# Shaping a minibinder against ribonuclease VapC

The target is the bacterial ribonuclease VapC.

Target sequence: MTLLLDTHVLIWALAAPHRLPEAVRARVADRREPLVVSAASAFEIATKNRLGRLPEATALVHSFDEQVTRLGADLIAIEARHAITAGLLDWPHRDPFDRMLAAQAMSEGFELVSADAAFARLSGLSVLWG

Starting binder sequence: MDEELREALRASVKFFLFSGAFPSAEAALEFFKRERESIRNSIVAQLRARGKDGEEAAKEAVEEMEERFEKYIKEN

Predicted structure:
Amino acid sequence: MTLLLDTHVLIWALAAPHRLPEAVRARVADRREPLVVSAASAFEIATKNRLGRLPEATALVHSFDEQVTRLGADLIAIEARHAITAGLLDWPHRDPFDRMLAAQAMSEGFELVSADAAFARLSGLSVLWG
Amino acid sequence: MDEELREALRASVKFFLFSGAFPSAEAALEFFKRERESIRNSIVAQLRARGKDGEEAAKEAVEEMEERFEKYIKEN
């Protein structure tokens, strides 16, 4: 099953892999499991960096494609159907980046890698942690 | 320029050098040089988010970042 990384997992995989549980690290490092990274995470990281909320991500913002390639992941685009699904989710979680990630994972049949318990409430979403 | 941002910029140089995305310190420096204007603009934006006029500080910051790359290469 293809693994979609949430934004925090992406950052940890690149800069602080010890924060990932060993089982998650093993699956993310396994070249036989396809990894994808959403353009939604690129948008989230760049936005937070510009607002001064994530200054440590400056290098990541400016080398994003290189880092995704180094991780062995594919960068996936956001299609209109992903965005519409995200907007329509019957889910009280308001974070638009998280809604987009959930929508892409549900639409494409990806397993979302995330520590955020909020995702467990979505019945159509497979979540990997721990 | 405040110490939090200065420390984040030092961490950025380390990330370019040690992330594994570049085959050498020289390749990382060459990539930094290509991205230098974009990086400077993002530093201006970060300083403006803190209520500061960041044009001169951002210029000094990218000069300092480049000097850190060059020092690392010379010493290693």

Every structure and every effect on binding described here is computed by prediction, not measured.

## Helix 2 and the surface around target His62

The first mutant combines Phe16Arg, Ile39Phe and Gln46Met in the binder, and the modelled interaction gets far weaker. In the starting design, Phe16 rests on target Ala59, Ile39 rests on target His62, and Gln46 hydrogen-bonds to target Asn49 and Thr58. Methionine lacks the amide for those bonds, a plausible cost, although the mutant has no reliable docked structure to inspect.

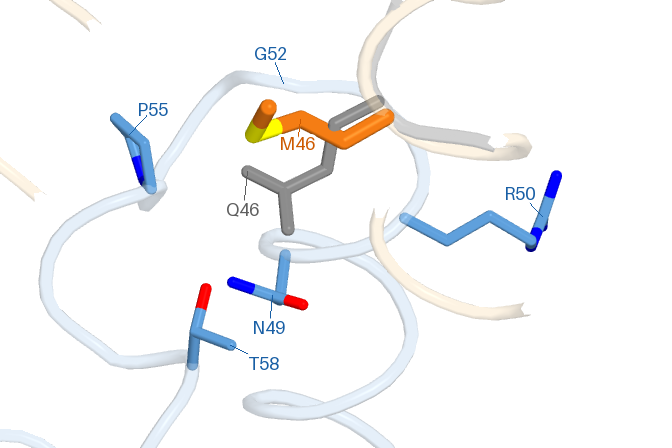
Gln46Met overlaid on the earlier pose near target Asn49 and Thr58, with the old side chain gray, the new one orange and target residues blue. The close-ups each come from a single predicted structure, whose polar contacts are dashed; the text goes by what most predictions agree on, which may be fewer bonds.

Ala45Arg with Gln46Asn also leaves the predicted interaction much weaker than the start. Its placement is uncertain, so any explanation is inference. Asparagine keeps the amide but is one carbon shorter and may not reach the same partners. Ala45 only grazes target Arg50, and an arginine there could bring like charges together.

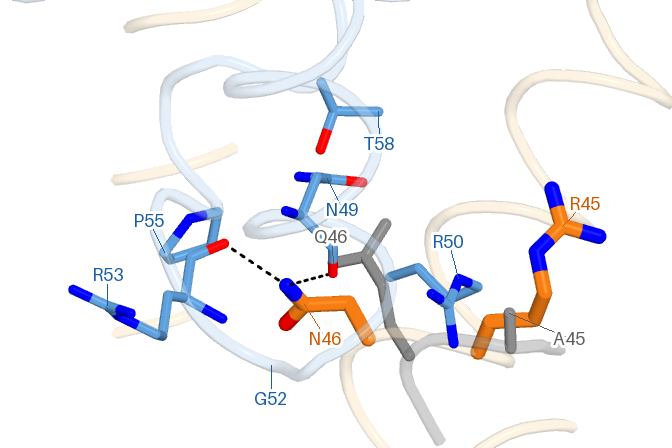
Gln46Asn and Ala45Arg beside target Asn49, Arg50 and Thr58.

With Phe31His and Arg50Lys, the modelled interaction becomes far stronger, making this the running best. Phe31 lies against target His62, Ser63 and Glu66, a polar patch. Histidine keeps a flat ring and adds a hydrogen bond to the His62 backbone, which probably suits that patch better. Binder Lys50 only brushes target Gly52.

Other contacts shift too. The binder gains packing from Ala21 to target Gln67, Phe22 to Ser63 and Glu35 to His62, while Ala8 loses its packing on target Pro55 and Ser12 its hold on Ala59. Neither mutation can be credited alone.

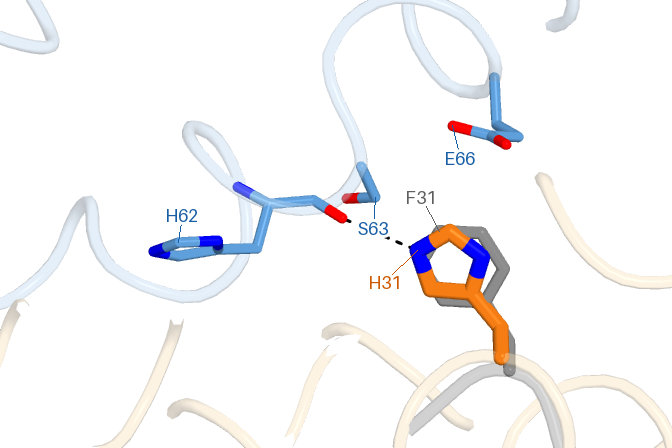
Phe31His with target His62, Ser63 and Glu66.

Adding Ser19Glu and Ile39Tyr to this running best weakens the modelled interaction greatly. Tyrosine reaches more of the target than isoleucine does, touching Thr58, Ala59 and His62. However, Ser19 hydrogen-bonds to target Gln67 and makes a backbone hydrogen bond with Arg70, whereas Glu19 merely skims Arg70. The lost bonds may outweigh the extra packing.

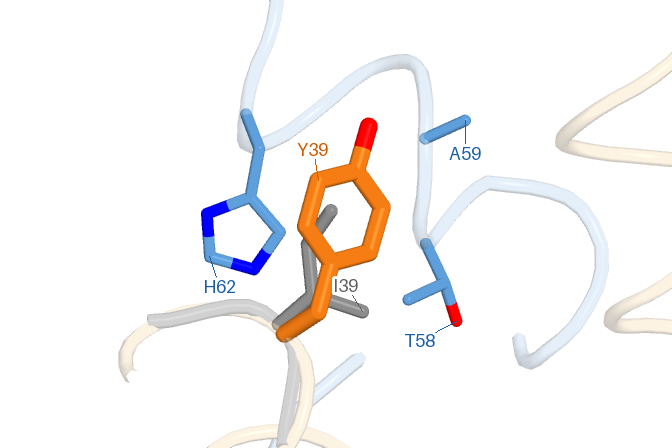
Ile39Tyr beside target Thr58, Ala59 and His62.

The next mutant carries Phe16Tyr, Ser19Pro and Gln46Glu, and its predicted interaction is far weaker. No dependable pose emerges, but chemistry suggests two problems. Proline removes the hydroxyl and backbone NH at position 19, and glutamate replaces the neutral amide at 46 with a charged group that cannot donate a hydrogen bond.

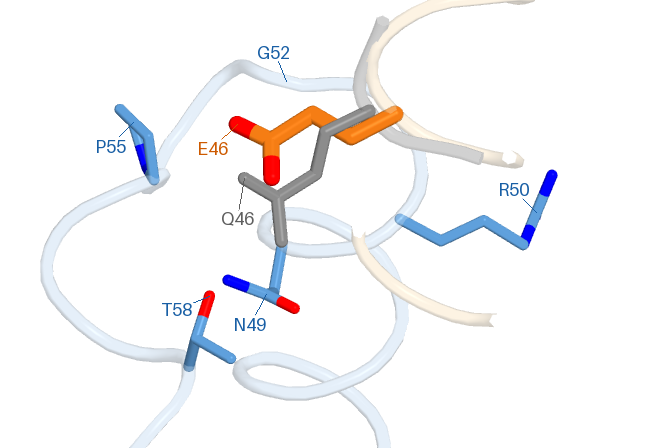
Gln46Glu laid onto the earlier pose near target Asn49 and Thr58.

Ala49Glu and Lys50Arg together make the modelled interaction weaker. Glu49 still packs against target Leu51, and placing a charge beside that hydrophobic side chain may be unfavorable. Binder position 50 is back to its starting arginine, and the contacts of Ala8 with target Pro55 and Ser12 with Ala59 return. Recovering contacts does not by itself make a better design.

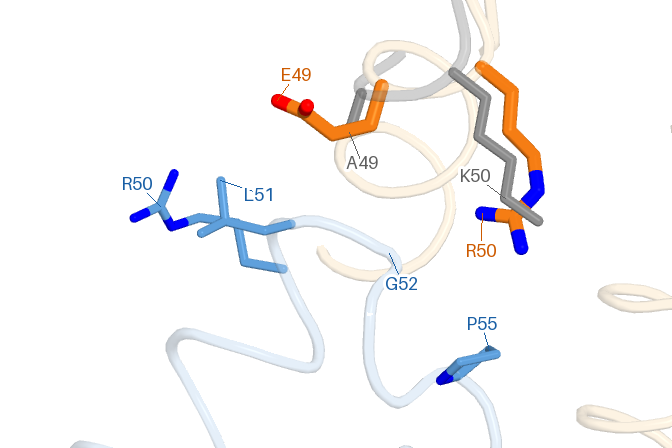
Ala49Glu and Lys50Arg near target Leu51, Gly52 and Pro55.

## Helix 1 and the surface around target Ala59

Under Phe15Leu and Ser42Asp, the predicted interaction weakens sharply. In the running best, Phe15 sits among target Leu14, Ala15, Ala59, Leu60 and Gln67, a mostly hydrophobic site that leucine may fill poorly. Aspartate could also disturb the hydrogen bond from Ser42 to target His62. The mutant cannot be placed with confidence, and either change could be responsible.

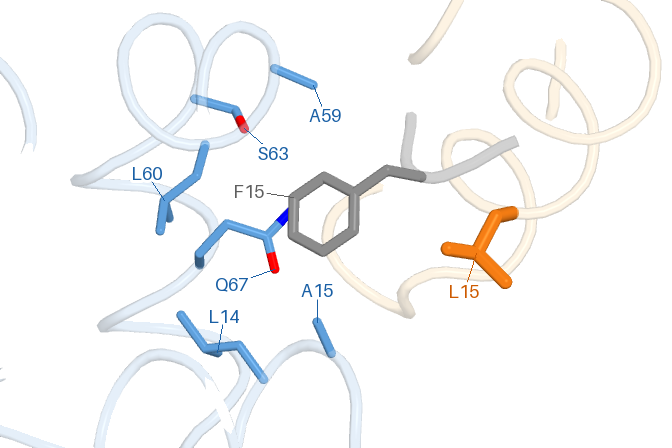
Phe15Leu overlaid on the earlier pose among target Leu14, Ala15, Ala59, Leu60 and Gln67.

Ser12Asn and Phe18Asn strengthen the modelled interaction, and both join the running best. Ser12 hardly reaches target Thr58 and Ala59. Asn12 hydrogen-bonds to the backbone of target Pro55, Thr58 and Ala59, and packs against Glu56, Thr58 and Ala59. An amide can both donate and accept, which suits exposed backbone where a loop enters a helix. Binder Ala8 and Gln46 also gain packing on Pro55. Position 18 has no consistent contact before or after, so Asn12 is the likelier contributor, though it is not tested alone.

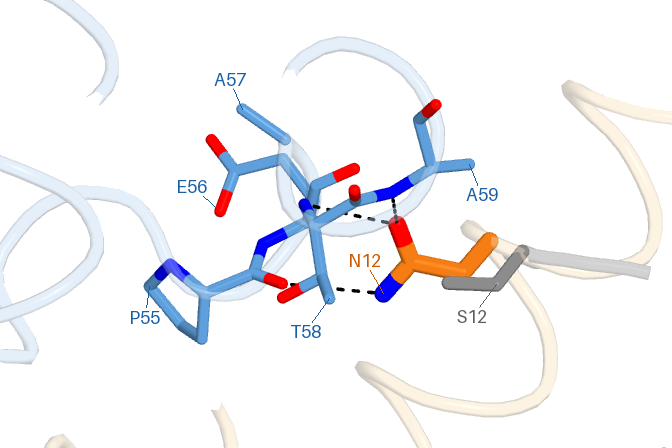
Ser12Asn along target Pro55 through Ala59.

Combining Phe15Tyr, Phe16Tyr and Ala21Glu gives a much weaker predicted interaction than the new running best. The docking is unreliable, but the old contacts offer clues. Tyr15 would bring a hydroxyl into a largely nonpolar site, and Glu21 would put a negative charge where alanine fits against target Glu66, Gln67 and Arg70.

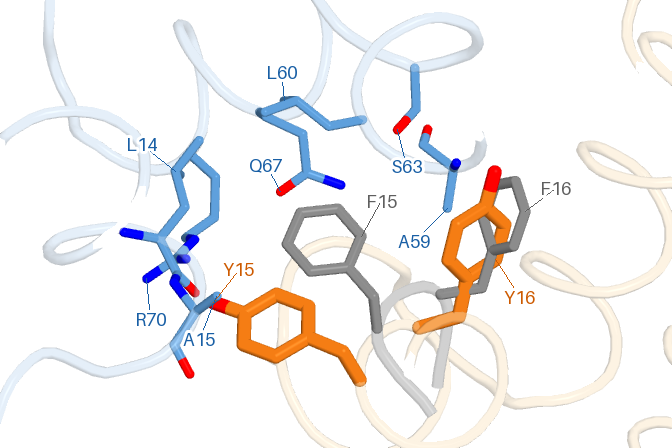
Phe15Tyr and Phe16Tyr laid onto the earlier pose near target Leu14, Ala59 and Leu60.

For Phe15Trp, Ala21Asn and Gln46Asn, the modelled interaction is again far weaker, with no trustworthy pose. Tryptophan may be too large for the Phe15 site, and asparagine may crowd position 21. Shortening Gln46 puts at risk both its hydrogen bonds and its packing on target Asn49, Arg50, Gly52 and Pro55.

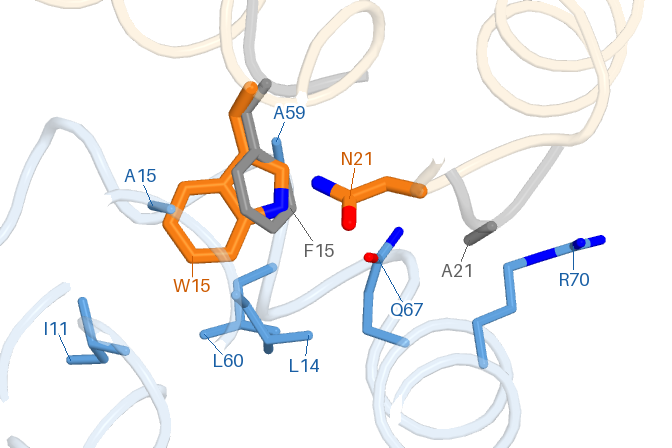
Phe15Trp and Ala21Asn with target Leu14, Leu60, Gln67 and Arg70.

## The binder's loop and its flanking helices

Phe22Leu paired with Lys50Leu makes the predicted interaction much weaker. Phe22 leans on target Ser63, and Lys50 only grazes target Gly52. These modest contacts do not explain so large a loss, and the mutant yields no reliable complex to examine.

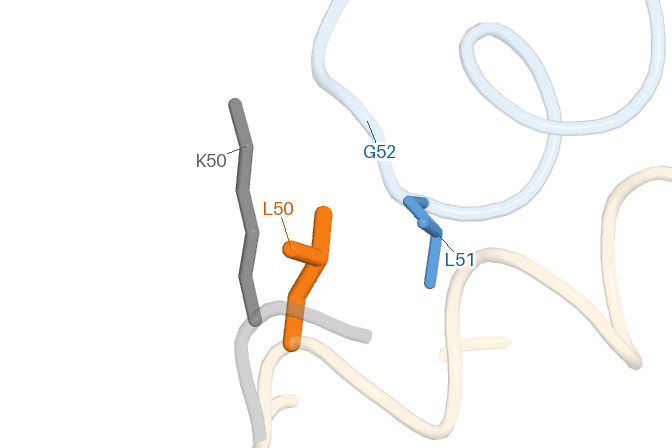
Lys50Leu overlaid on the earlier pose beside target Leu51 and Gly52.

When Phe16Glu and Gln46Met are introduced, the modelled interaction weakens greatly and the binder's placement becomes uncertain. Glutamate would swap a nonpolar contact with target Ala59 for a charge, while methionine again removes the amide that bonds to target Asn49 and Thr58.

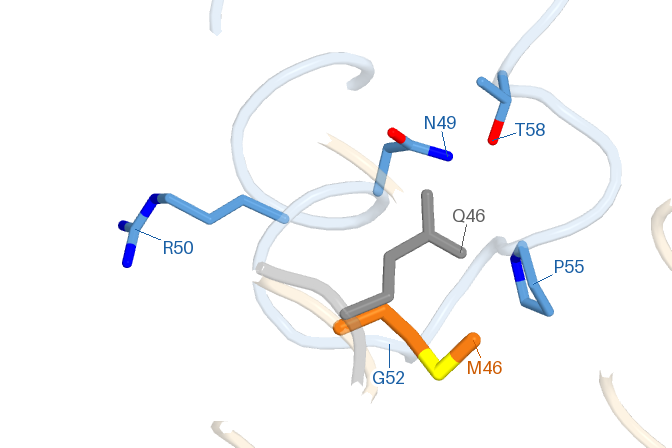
Gln46Met laid onto the earlier pose near target Asn49, Pro55 and Thr58.

A mutant with Phe22Val, Glu35His and Ala45Val has a far weaker predicted interaction and no settled pose. The original residues lie by target Ser63, His62 and Arg50, respectively, the last only lightly touched. Both mutants that shrink Phe22 fare badly, so its ring may support the binder's loop, although each carries other mutations.

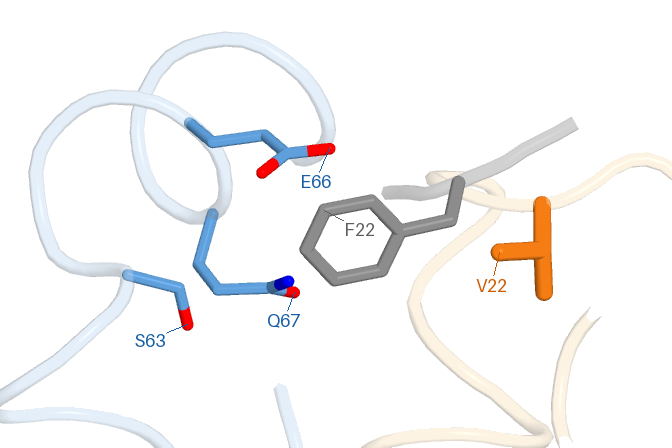
Phe22Val near target Ser63, Glu66 and Gln67.

With Leu9Thr, Phe16Leu and Ser19Thr, the modelled interaction gets stronger, and all three are carried forward. Thr19 keeps the hydrogen bond to target Gln67 and the backbone bond with Arg70, and now also packs on Gln67, plausibly through its extra methyl group. Leu16 still touches target Ala59, so that contact needs no aromatic ring. Position 9 has no steady target contact either way. Elsewhere, Phe22 gains packing on target Glu66, and Ser38 gains packing and a backbone hydrogen bond with target His62. The benefit belongs to the mutations as a group.

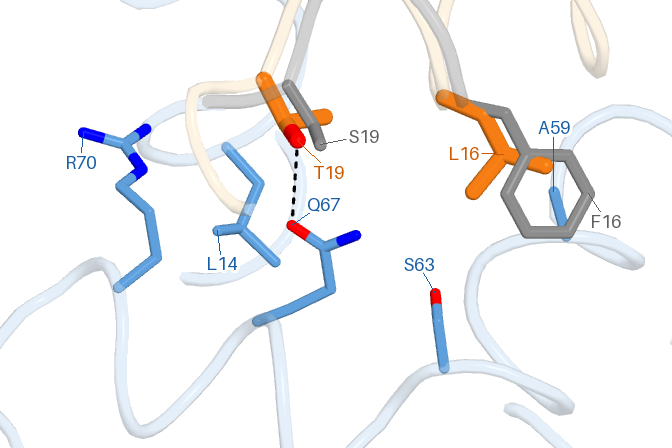
Ser19Thr and Phe16Leu with target Ala59, Gln67 and Arg70.

## The rim and center of the interface

Glu4Arg and Ala8Pro, added to this running best, leave the predicted interaction far weaker. Glu4 just reaches target Pro55, and Ala8 packs against it. With no dependable structure for the mutant, a reasonable guess is that proline distorts helix 1, which also holds Asn12 and Phe15.

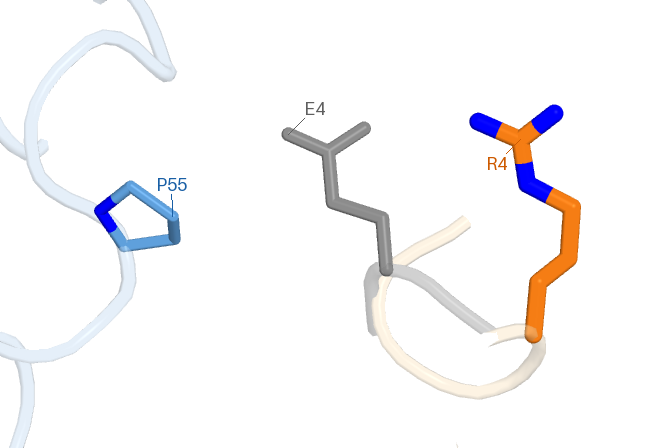
Glu4Arg overlaid on the earlier pose beside target Pro55.

Ala11Gly, Gly20Lys and Ser38Val weaken the modelled interaction. Val38 still packs on target His62, but the backbone hydrogen bond seen with serine is gone. Lys20 makes a backbone bond with target Arg70 while Thr19 loses its own. Ala21 gains packing on target Gln67, but Phe22 and Glu35 lose theirs on Glu66 and His62. Gly11 gives up a faint contact with target Glu56 and may loosen its helix. Several small losses probably add up.

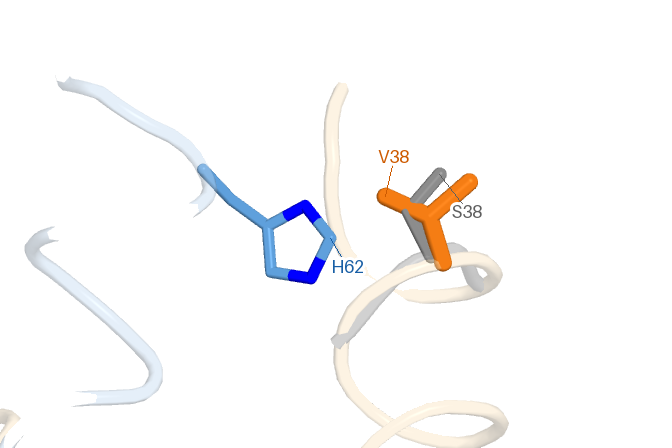
Ser38Val beside target His62.

Phe15Tyr with Gln46Leu produces a far weaker modelled interaction. Tyr15 keeps target Ala15 and Leu60 but loses Leu14, Ala59 and Gln67, suggesting that the hydroxyl stops the ring from seating fully. Leu46 packs on target Asn49 and Pro55 but makes neither of glutamine's hydrogen bonds. Binder Ser38 and Ile39 also lose packing, on target His62 and Thr58 respectively.

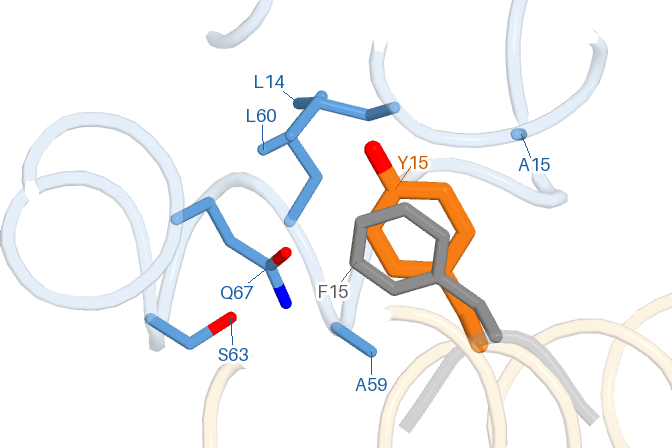
Phe15Tyr among target Leu14, Ala15, Ala59, Leu60 and Gln67.

## The whole interface

The best design overall carries Leu9Thr, Ser12Asn, Phe16Leu, Phe18Asn, Ser19Thr, Phe31His and Arg50Lys. Its complex is predicted with confidence, and its modelled interaction is far stronger than the start's.

Final binder sequence: MDEELREATRANVKFLLNTGAFPSAEAALEHFKRERESIRNSIVAQLRAKGKDGEEAAKEAVEEMEERFEKYIKEN

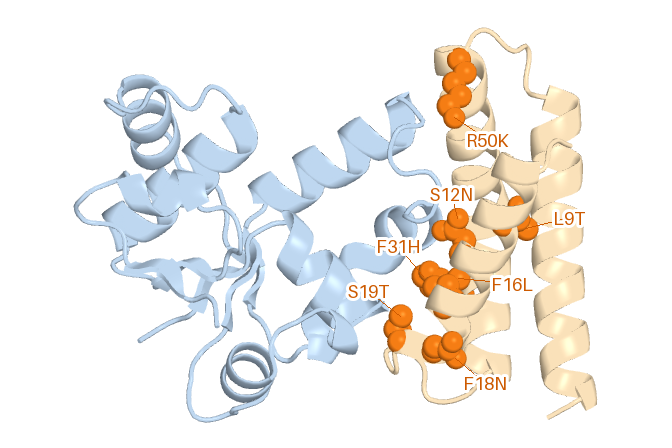
The whole final complex, with the target pale blue, the binder pale orange and side chains that differ from the start as orange spheres.

The predictions favor a hydrophobic anchor surrounded by neutral hydrogen-bonding groups. The anchor is binder Phe15, in the site lined by target Leu14, Ala15, Ala59 and Leu60. Around it, they favor asparagine at 12 for the target backbone at Pro55, Thr58 and Ala59, threonine at 19 for target Gln67, and the long amide of Gln46 for target Asn49 and Thr58. Target His62 is met by binder His31, Ser38 and Ser42 through hydrogen bonds, and by Glu35 and Ile39 through packing. Leucine is enough at 16, and small alanines serve at 8, 21 and 49.

The predictions argue most consistently against replacing Phe15 or Gln46, even with close relatives. They also discourage shrinking Phe22, putting proline in helix 1, and adding charge at binder positions 16, 19, 21, 42 or 49. Because every mutant changes several residues, these preferences are inferred from combinations and are not established one position at a time.